# Designing a minibinder for a peptide chain release factor domain

How can a small protein grip a surface that mixes greasy side chains with positive charges? Nonpolar groups gain from burial, while charged and polar groups need partners to replace the water they lose. That is the problem at this site on a Planctomycetota protein containing a prokaryotic-type class I peptide chain release factor domain.

Target sequence: MHPAALAVADLLEQVEERHARRSGPGGQHRNKTQTAVILRHRPTGINAEAAERRSQAENRQVAVRRLRMRLAIEHRTPGAAPAASPRWMARVRAGHLVVAVGHEDYPALIAEALDALHANGFDMRGTAAGLGVTATQLLKLFKKDSTAWTALGSLRADRGLPPLM

Starting binder: MSEKLEKFIASMYKLLDLEDEELEEWLKKNGITEEEYDALMIAIEDQDEFEIERLMKKIGIKAEELEEEQ

A model of the two together, with the target as the first chain:
């Protein structure tokens, strides 16, 4: 299972968490509490952090989502089956892929899509068909999040493919 | 690539931001099927200007005649 798809409790078992004072603009609390959260995923070495919220608990939630997204984008699970996962299939409703960008499933769907794209030579049409959706629906999934959209464009450029707008 | 074609391509990408129901309604209003839009987006992704223009002509779309995106 891709680490971005783990339940939060299982993911956090793989994560080293650190705390720090907020820095830069908005550092009004820098001498009082350590509200910034820094997460390191031990197996991959991938990090994420959040400092913009008022509380450590809120920053942890933000950092976990950022970590899931970085894992989804930067870590590949080679040899993944071409068939869509139960998570993916549960999100296909009347031919459309249904997920809110803020839902914890979103990074897992991005991870699955990118693993499938890598396995299929970044053939958008063929990858979408294998996942039971249209190319439009697959593009819409990525466009929900600017980081995911930018990453898709960069991964395409690495392969000499045209840029996305 | 012409300025008009570039504007059309940008408009087509902006439609990806619509909720599914809103996109379906926009396409219906403009006489474009979901299958036709999907084919357009594939051609745009490939930057195949000939195929983009072929599909626009087949569907009956003129770049300057589309509704402004919201």
């Amino acid at each position: 299972m891709h680490p971005a798809a783990l339940a939060v409790a299982d993911l956090l078992e793989q994560v080293e968490e650190r705390h720090a004072r907020r820095s830069g603009p908005g550092g009004q609390h820098r001498n009082k509490t350590q509200t910034a959260v820094i997460l390191r995923h031990r197996p991959t070495g991938i990090n994420a952090e959040a400092a913009e919220r008022r509380s450590q608990a809120e920053n942890r939630q933000v950092a976990v989502r950022r970590l899931r997204m970085r894992l989804a984008i930067e870590h590949r699970t080679p040899g993944a089956a071409p068939a869509a996962s139960p998570r993916w299939m549960a999100r296909v409703r009347a031919g459309h892929l249904v997920v809110a960008v803020g839902h914890e499933d979103y990074p897992a769907l991005i991870a699955e899509a990118l693993d499938a794209l890598h396995a299929n030579g970044f053939d958008m049409r063929g990858t979408a068909a294998g996942l039971g959706v249209t190319a439009t629906q697959l593009l819409k999934l990525f466009k929900k999040d600017s980081t995911a959209w930018t990453a898709l464009g960069s991964l395409r450029a690495d392969r000499g493919l045209p840029p996305l707008m | 690539m012409s300025e008009k074609l570039e504007k059309f391509i940008a408009s087509m990408y902006k439609l990806l931001d619509l909720e599914d129901e809103e996109l379906e309604e926009w396409l219906k209003k403009n006489g474009i099927t979901e299958e036709e839009y999907d084919a357009l987006m594939i051609a745009i992704e490939d930057q195949d200007e000939f195929e983009i223009e072929r599909l626009m002509k087949k569907i009956g779309i003129k770049a300057e005649e589309l509704e402004e995106e919201q």

The binder has 70 residues, so any higher residue number belongs to the target. All structures and outcomes here are model predictions, untested by experiment.

## 1. What does A10S do in helix 1?

The binder's A10 only grazes the target's M165. The mutant ranks about level with the starting design and is set aside. S10 makes no lasting contact, suggesting that the alanine contributes little.

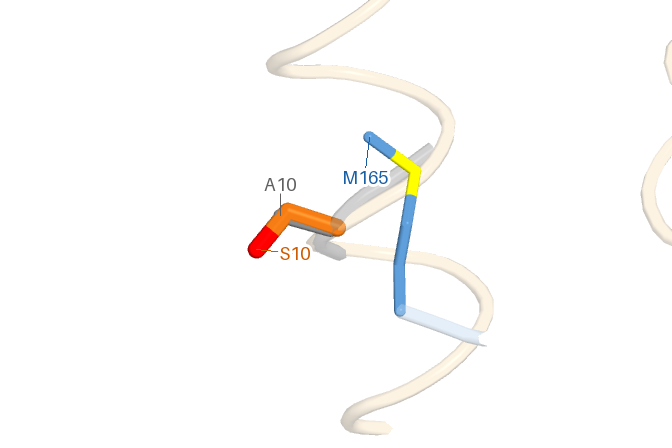
A10S near the target's M165, with the old side chain gray, the new one orange and target residues blue. The close-ups each come from a single predicted structure, whose polar contacts are dashed; the description keeps to bonds found in a majority of the models.

## 2. How do D17S, D20G and Y37W fare?

D17 forms a salt bridge with the target's K143. D20 forms one with K140 and hydrogen-bonds to H96 and Q137, while Y37 rests against T136. The mutant ranks far worse, with no reliable placement on the target. Losing both carboxylates beside the lysines may be responsible, but so may the bulky tryptophan.

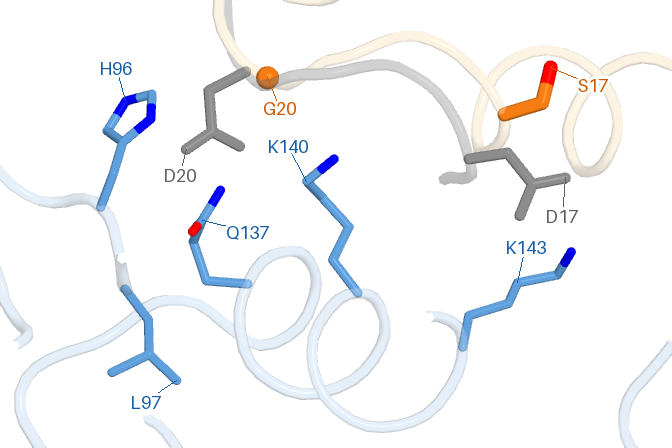
D20G and D17S, overlaid on the earlier pose, with the target's H96, Q137, K140 and K143.

## 3. What follows from Y37F?

Y37, in helix 3, packs against the target's T136. Predicted binding is stronger without its hydroxyl, and this becomes the best design so far. F37 keeps the contact, so a plain ring may suit the threonine's methyl group while leaving no polar group to satisfy.

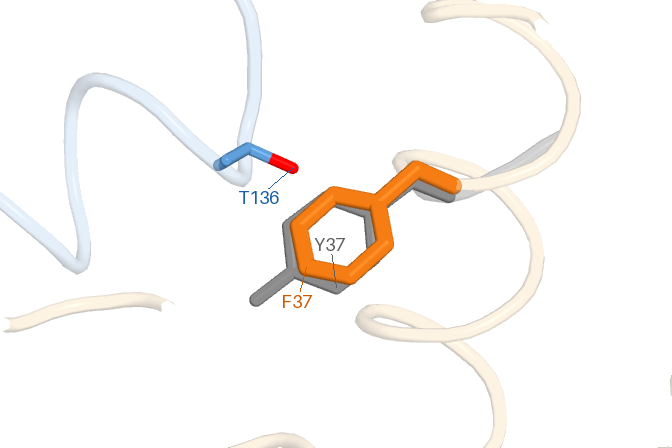
Y37F beside the target's T136.

## 4. What is the effect of W26Q?

W26, in helix 2, has no consistent contact with the target. The replacement ranks worse and is dropped. Q26 makes none either, so contacts do not explain the result; perhaps tryptophan supports the binder's fold.

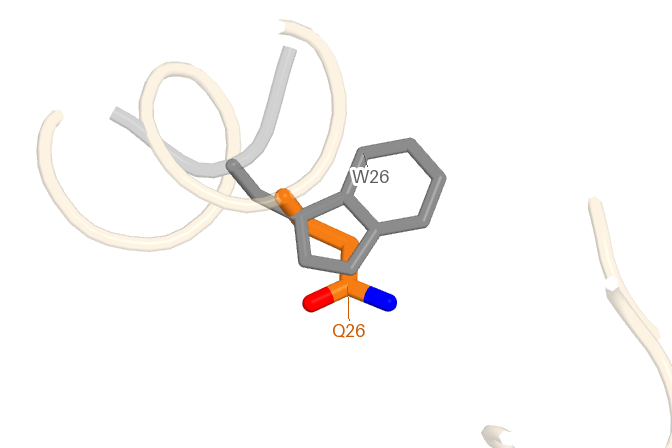
W26Q, with no target residue close enough to draw.

## 5. What do E19S and Q47G do in the loops?

E19 brushes the target's K140, while Q47 packs on P162 and hydrogen-bonds to the backbone of P163. The mutant ranks better, and both replacements are carried forward. S19 still brushes K140, and G47 only skims P162, so new contacts cannot explain the gain. Either smaller residue might let its loop settle more comfortably.

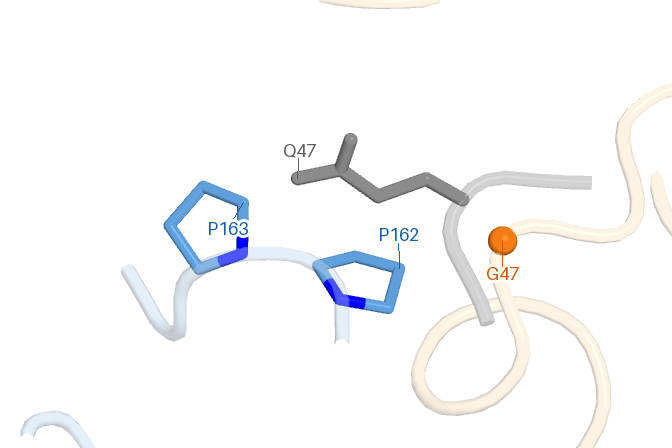
Q47G near the target's P162 and P163.

## 6. How do D17I and E34D fare?

D17 pairs with the charge of the target's K143, and E34, in helix 3, lightly touches H96. Predicted binding weakens, so neither replacement stays. I17 packs on K143, and D34 has no persistent contact. Isoleucine offers the lysine no polar partner, a plausible cost, though E34D may contribute.

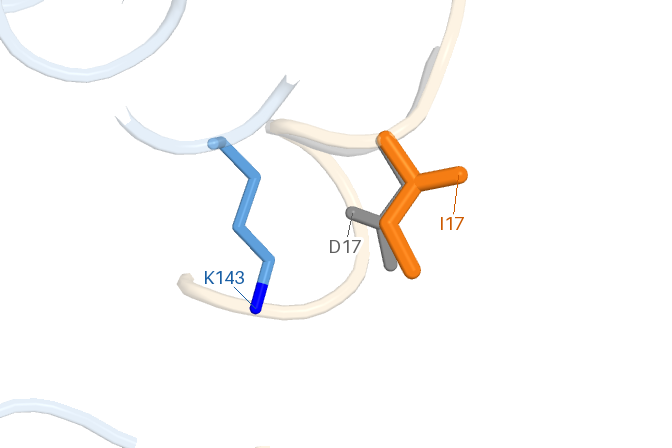
D17I beside the target's K143.

## 7. What comes of Y13F, D38T and G47A?

Y13, in helix 1, packs against the target's W149, L164 and M165. D38, in helix 3, lies against T134 and A135 and hydrogen-bonds to the A135 and T136 backbone and the T136 side chain. G47 skims P162. This mutant ranks far worse, and its binding arrangement is uncertain. Threonine, shorter in reach and uncharged, probably cannot reproduce aspartate's bonds, but no replacement is tested alone.

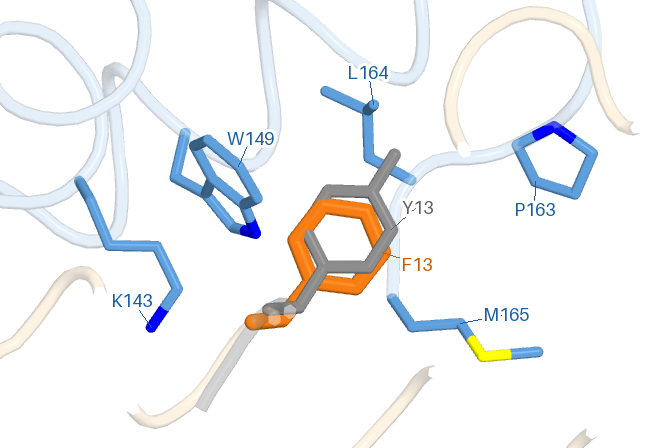
Y13F with the target's W149, L164 and M165.

## 8. What does A10S do in the current design?

A10 still only grazes the target's M165, now in a binder carrying S19, F37 and G47. The ranking hardly moves, and alanine stays. S10 grazes M165 too, consistent with a peripheral position that accepts either small residue.

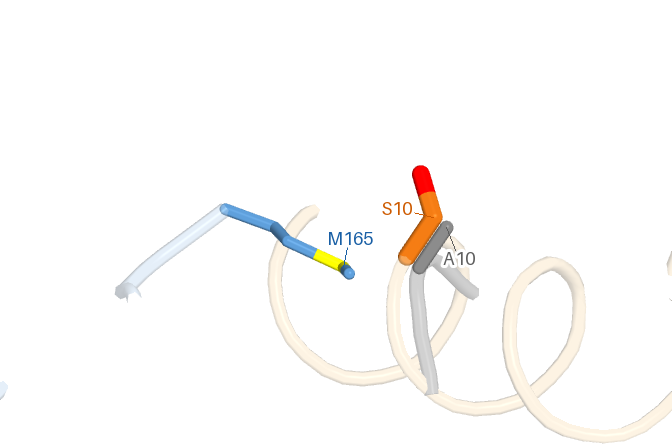
A10S near the target's M165.

## 9. What happens with I9A, Y13R and I44V?

I9 and Y13 together cover the target's M165, with Y13 also reaching W149 and L164; I44 glances off P162. Predicted binding is much weaker. A9 and V44 lose steady contact, R13 merely brushes K143, P163 and L164, and the binder's E45 trades packing on M124 for L164. The likely cost is uncovering the greasy patch, perhaps compounded by placing a positive charge near K143.

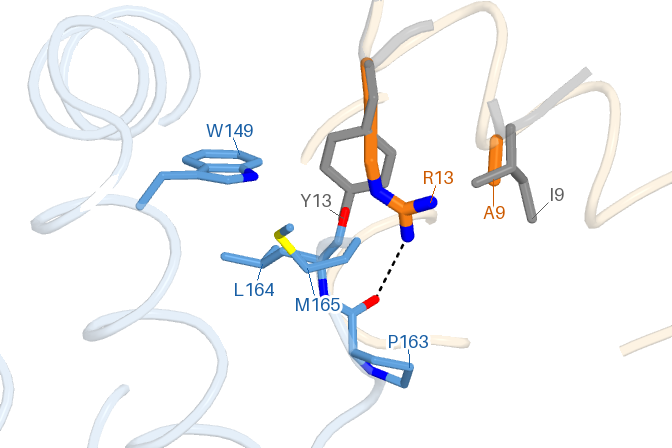
Y13R and I9A with the target's W149, P163, L164 and M165.

## 10. What do D38V and D46V do in helix 3?

D38 hydrogen-bonds to the target's A135 and T136, whereas D46 hardly reaches P162. The pair ranks far worse and leaves no dependable model of the complex. Valine's side chain cannot accept hydrogen bonds, making D38V the likelier cause, although D46V cannot be excluded.

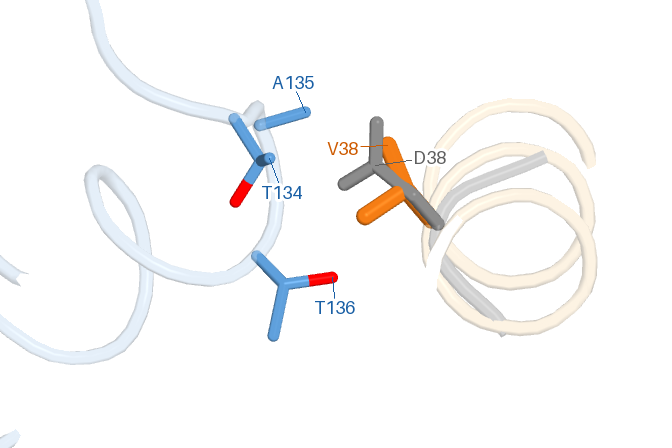
D38V, overlaid on the earlier pose, with the target's T134, A135 and T136.

## 11. How do L16I, L18I and M41K fare?

L16 nestles against the target's L139, K140 and K143, and the backbones of L16 and L18 hydrogen-bond to K140. M41 also packs on L139. The mutant ranks far below the best design so far, without a trustworthy position on the target. Lysine may bring charge into a greasy contact, and isoleucine's branch near the backbone may distort the end of helix 1.

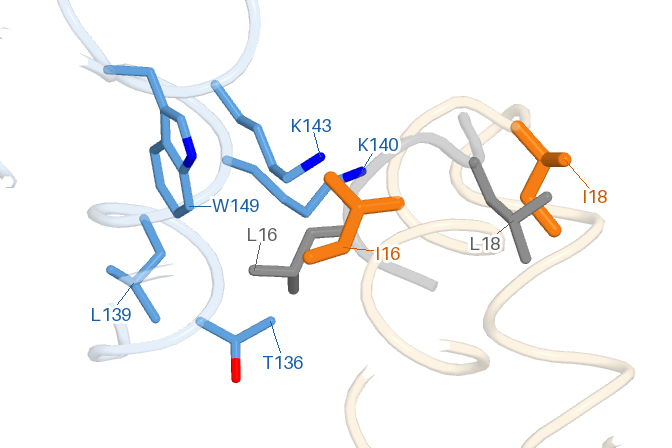
L16I and L18I, overlaid on the earlier pose, with the target's L139, K140 and K143.

## 12. What follows from Y13I, F37E and G47V?

Y13 covers the target's W149, L164 and M165, F37 rests on T136, and G47 skims P162. The ranking is far worse, and how this mutant would sit is unclear. Removing both rings probably sacrifices packing, while valine could strain the loop; these effects cannot be separated.

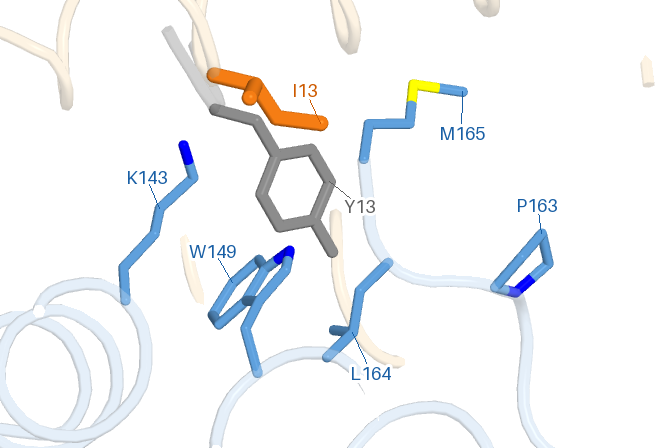
Y13I, overlaid on the earlier pose, with the target's W149, L164 and M165.

## 13. What happens with Y13M, L18W and E34K?

Y13 lies on the target's W149, L164 and M165, L18 bonds to K140 through its backbone, and E34 lightly touches H96. Predicted binding is about the same, and the mutant is not kept.

M13 packs only on W149 and W18 retains the backbone bond, while K34 loses touch with H96 and I9 with M165. Elsewhere, E24 hydrogen-bonds to H96, M41 packs on T136, and the I44 backbone bonds to R156. These gains may offset the losses, with flexible methionine partly standing in for tyrosine.

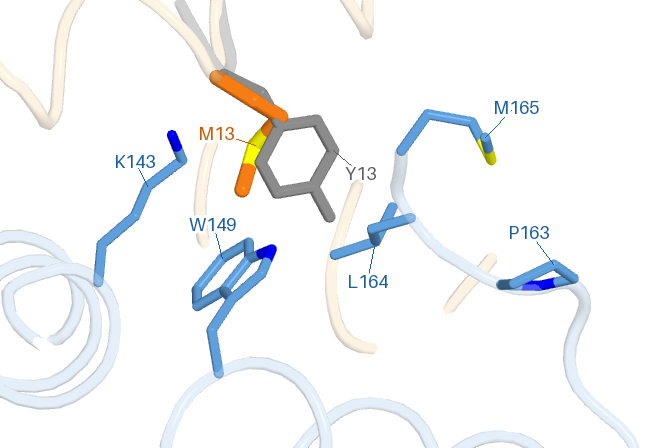
Y13M with the target's W149, L164 and M165.

## 14. What does L18E do in the loop?

L18 reaches the target's K140 through a backbone hydrogen bond. The ranking is essentially unchanged, so leucine remains. E18 makes the same bond, as W18 does, suggesting that backbone position matters more here than side-chain chemistry.

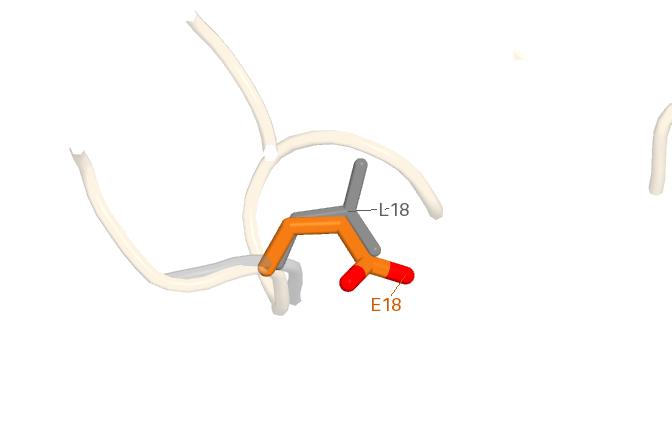
L18E, with no target residue close enough to draw.

## 15. How do E24D, E45Q and L55Y fare?

In the best design so far, E45 in helix 3 packs on the target's M124 and L139, and its backbone hydrogen-bonds to R156. E24 in helix 2 and L55 in helix 4 make no regular contact. Predicted binding strengthens, and all three replacements are kept.

Q45 retains those contacts and adds packing and a further hydrogen bond with R156. A neutral amide may be easier than a carboxylate to bury beside methionine and leucine. D24 and Y55 stay clear of the target but could help indirectly.

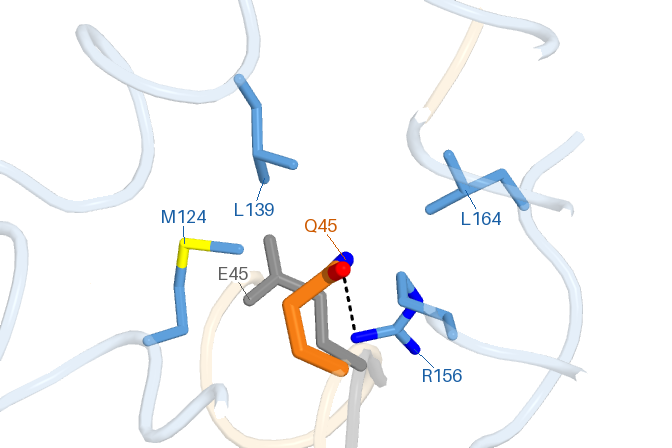
E45Q among the target's M124, L139, R156 and L164.

## 16. What is the effect of D17N?

D17 holds its salt bridge with the target's K143. The mutant ranks about the same, and aspartate stays. N17 packs on and hydrogen-bonds to K143, suggesting that a polar partner suffices even without charge.

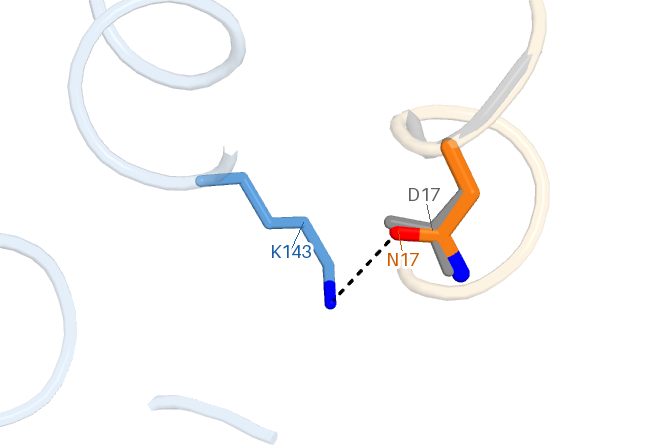
D17N beside the target's K143.

## What this target wants

The best design overall is mutant 15, carrying E19S, E24D, Y37F, E45Q, Q47G and L55Y. It ranks far better than the start, with a confidently predicted interface.

Final binder: MSEKLEKFIASMYKLLDLSDEELDEWLKKNGITEEEFDALMIAIQDGDEFEIERYMKKIGIKAEELEEEQ

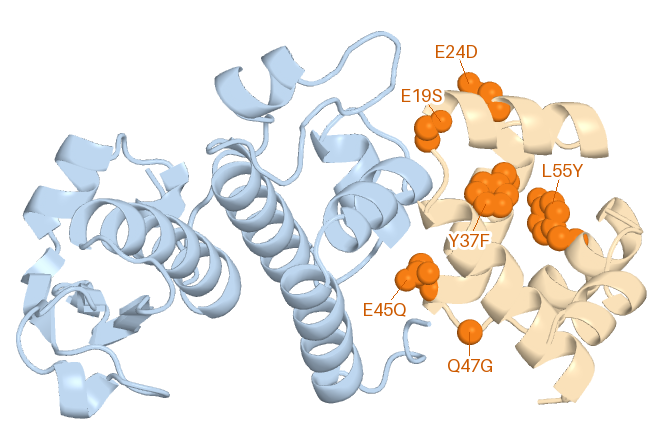
The final complex, with the target pale blue, the binder pale orange and side chains that differ from the start as orange spheres.

The predictions favor substantial nonpolar side chains along helices 1 and 3. The binder's I9 and Y13 cover the target's W149, L164 and M165 patch, L16 and M41 meet L139, and I42 rests on R125 and A135. At position 37, phenylalanine is preferred to tyrosine against T136.

Around that packing, they favor well-placed polar partners: aspartate or asparagine at 17 for K143, D20 for H96, Q137 and K140, D38 for A135 and T136, and Q45 for R156. Positions 10 and 18 look more tolerant.

They argue against replacing W26 with glutamine, even though it lies outside the interface. Evidence from combined replacements, which is less certain, also discourages shrinking I9, putting charge at 13, 37 or 41, making 17 greasy, and removing the carboxylates at 20 and 38.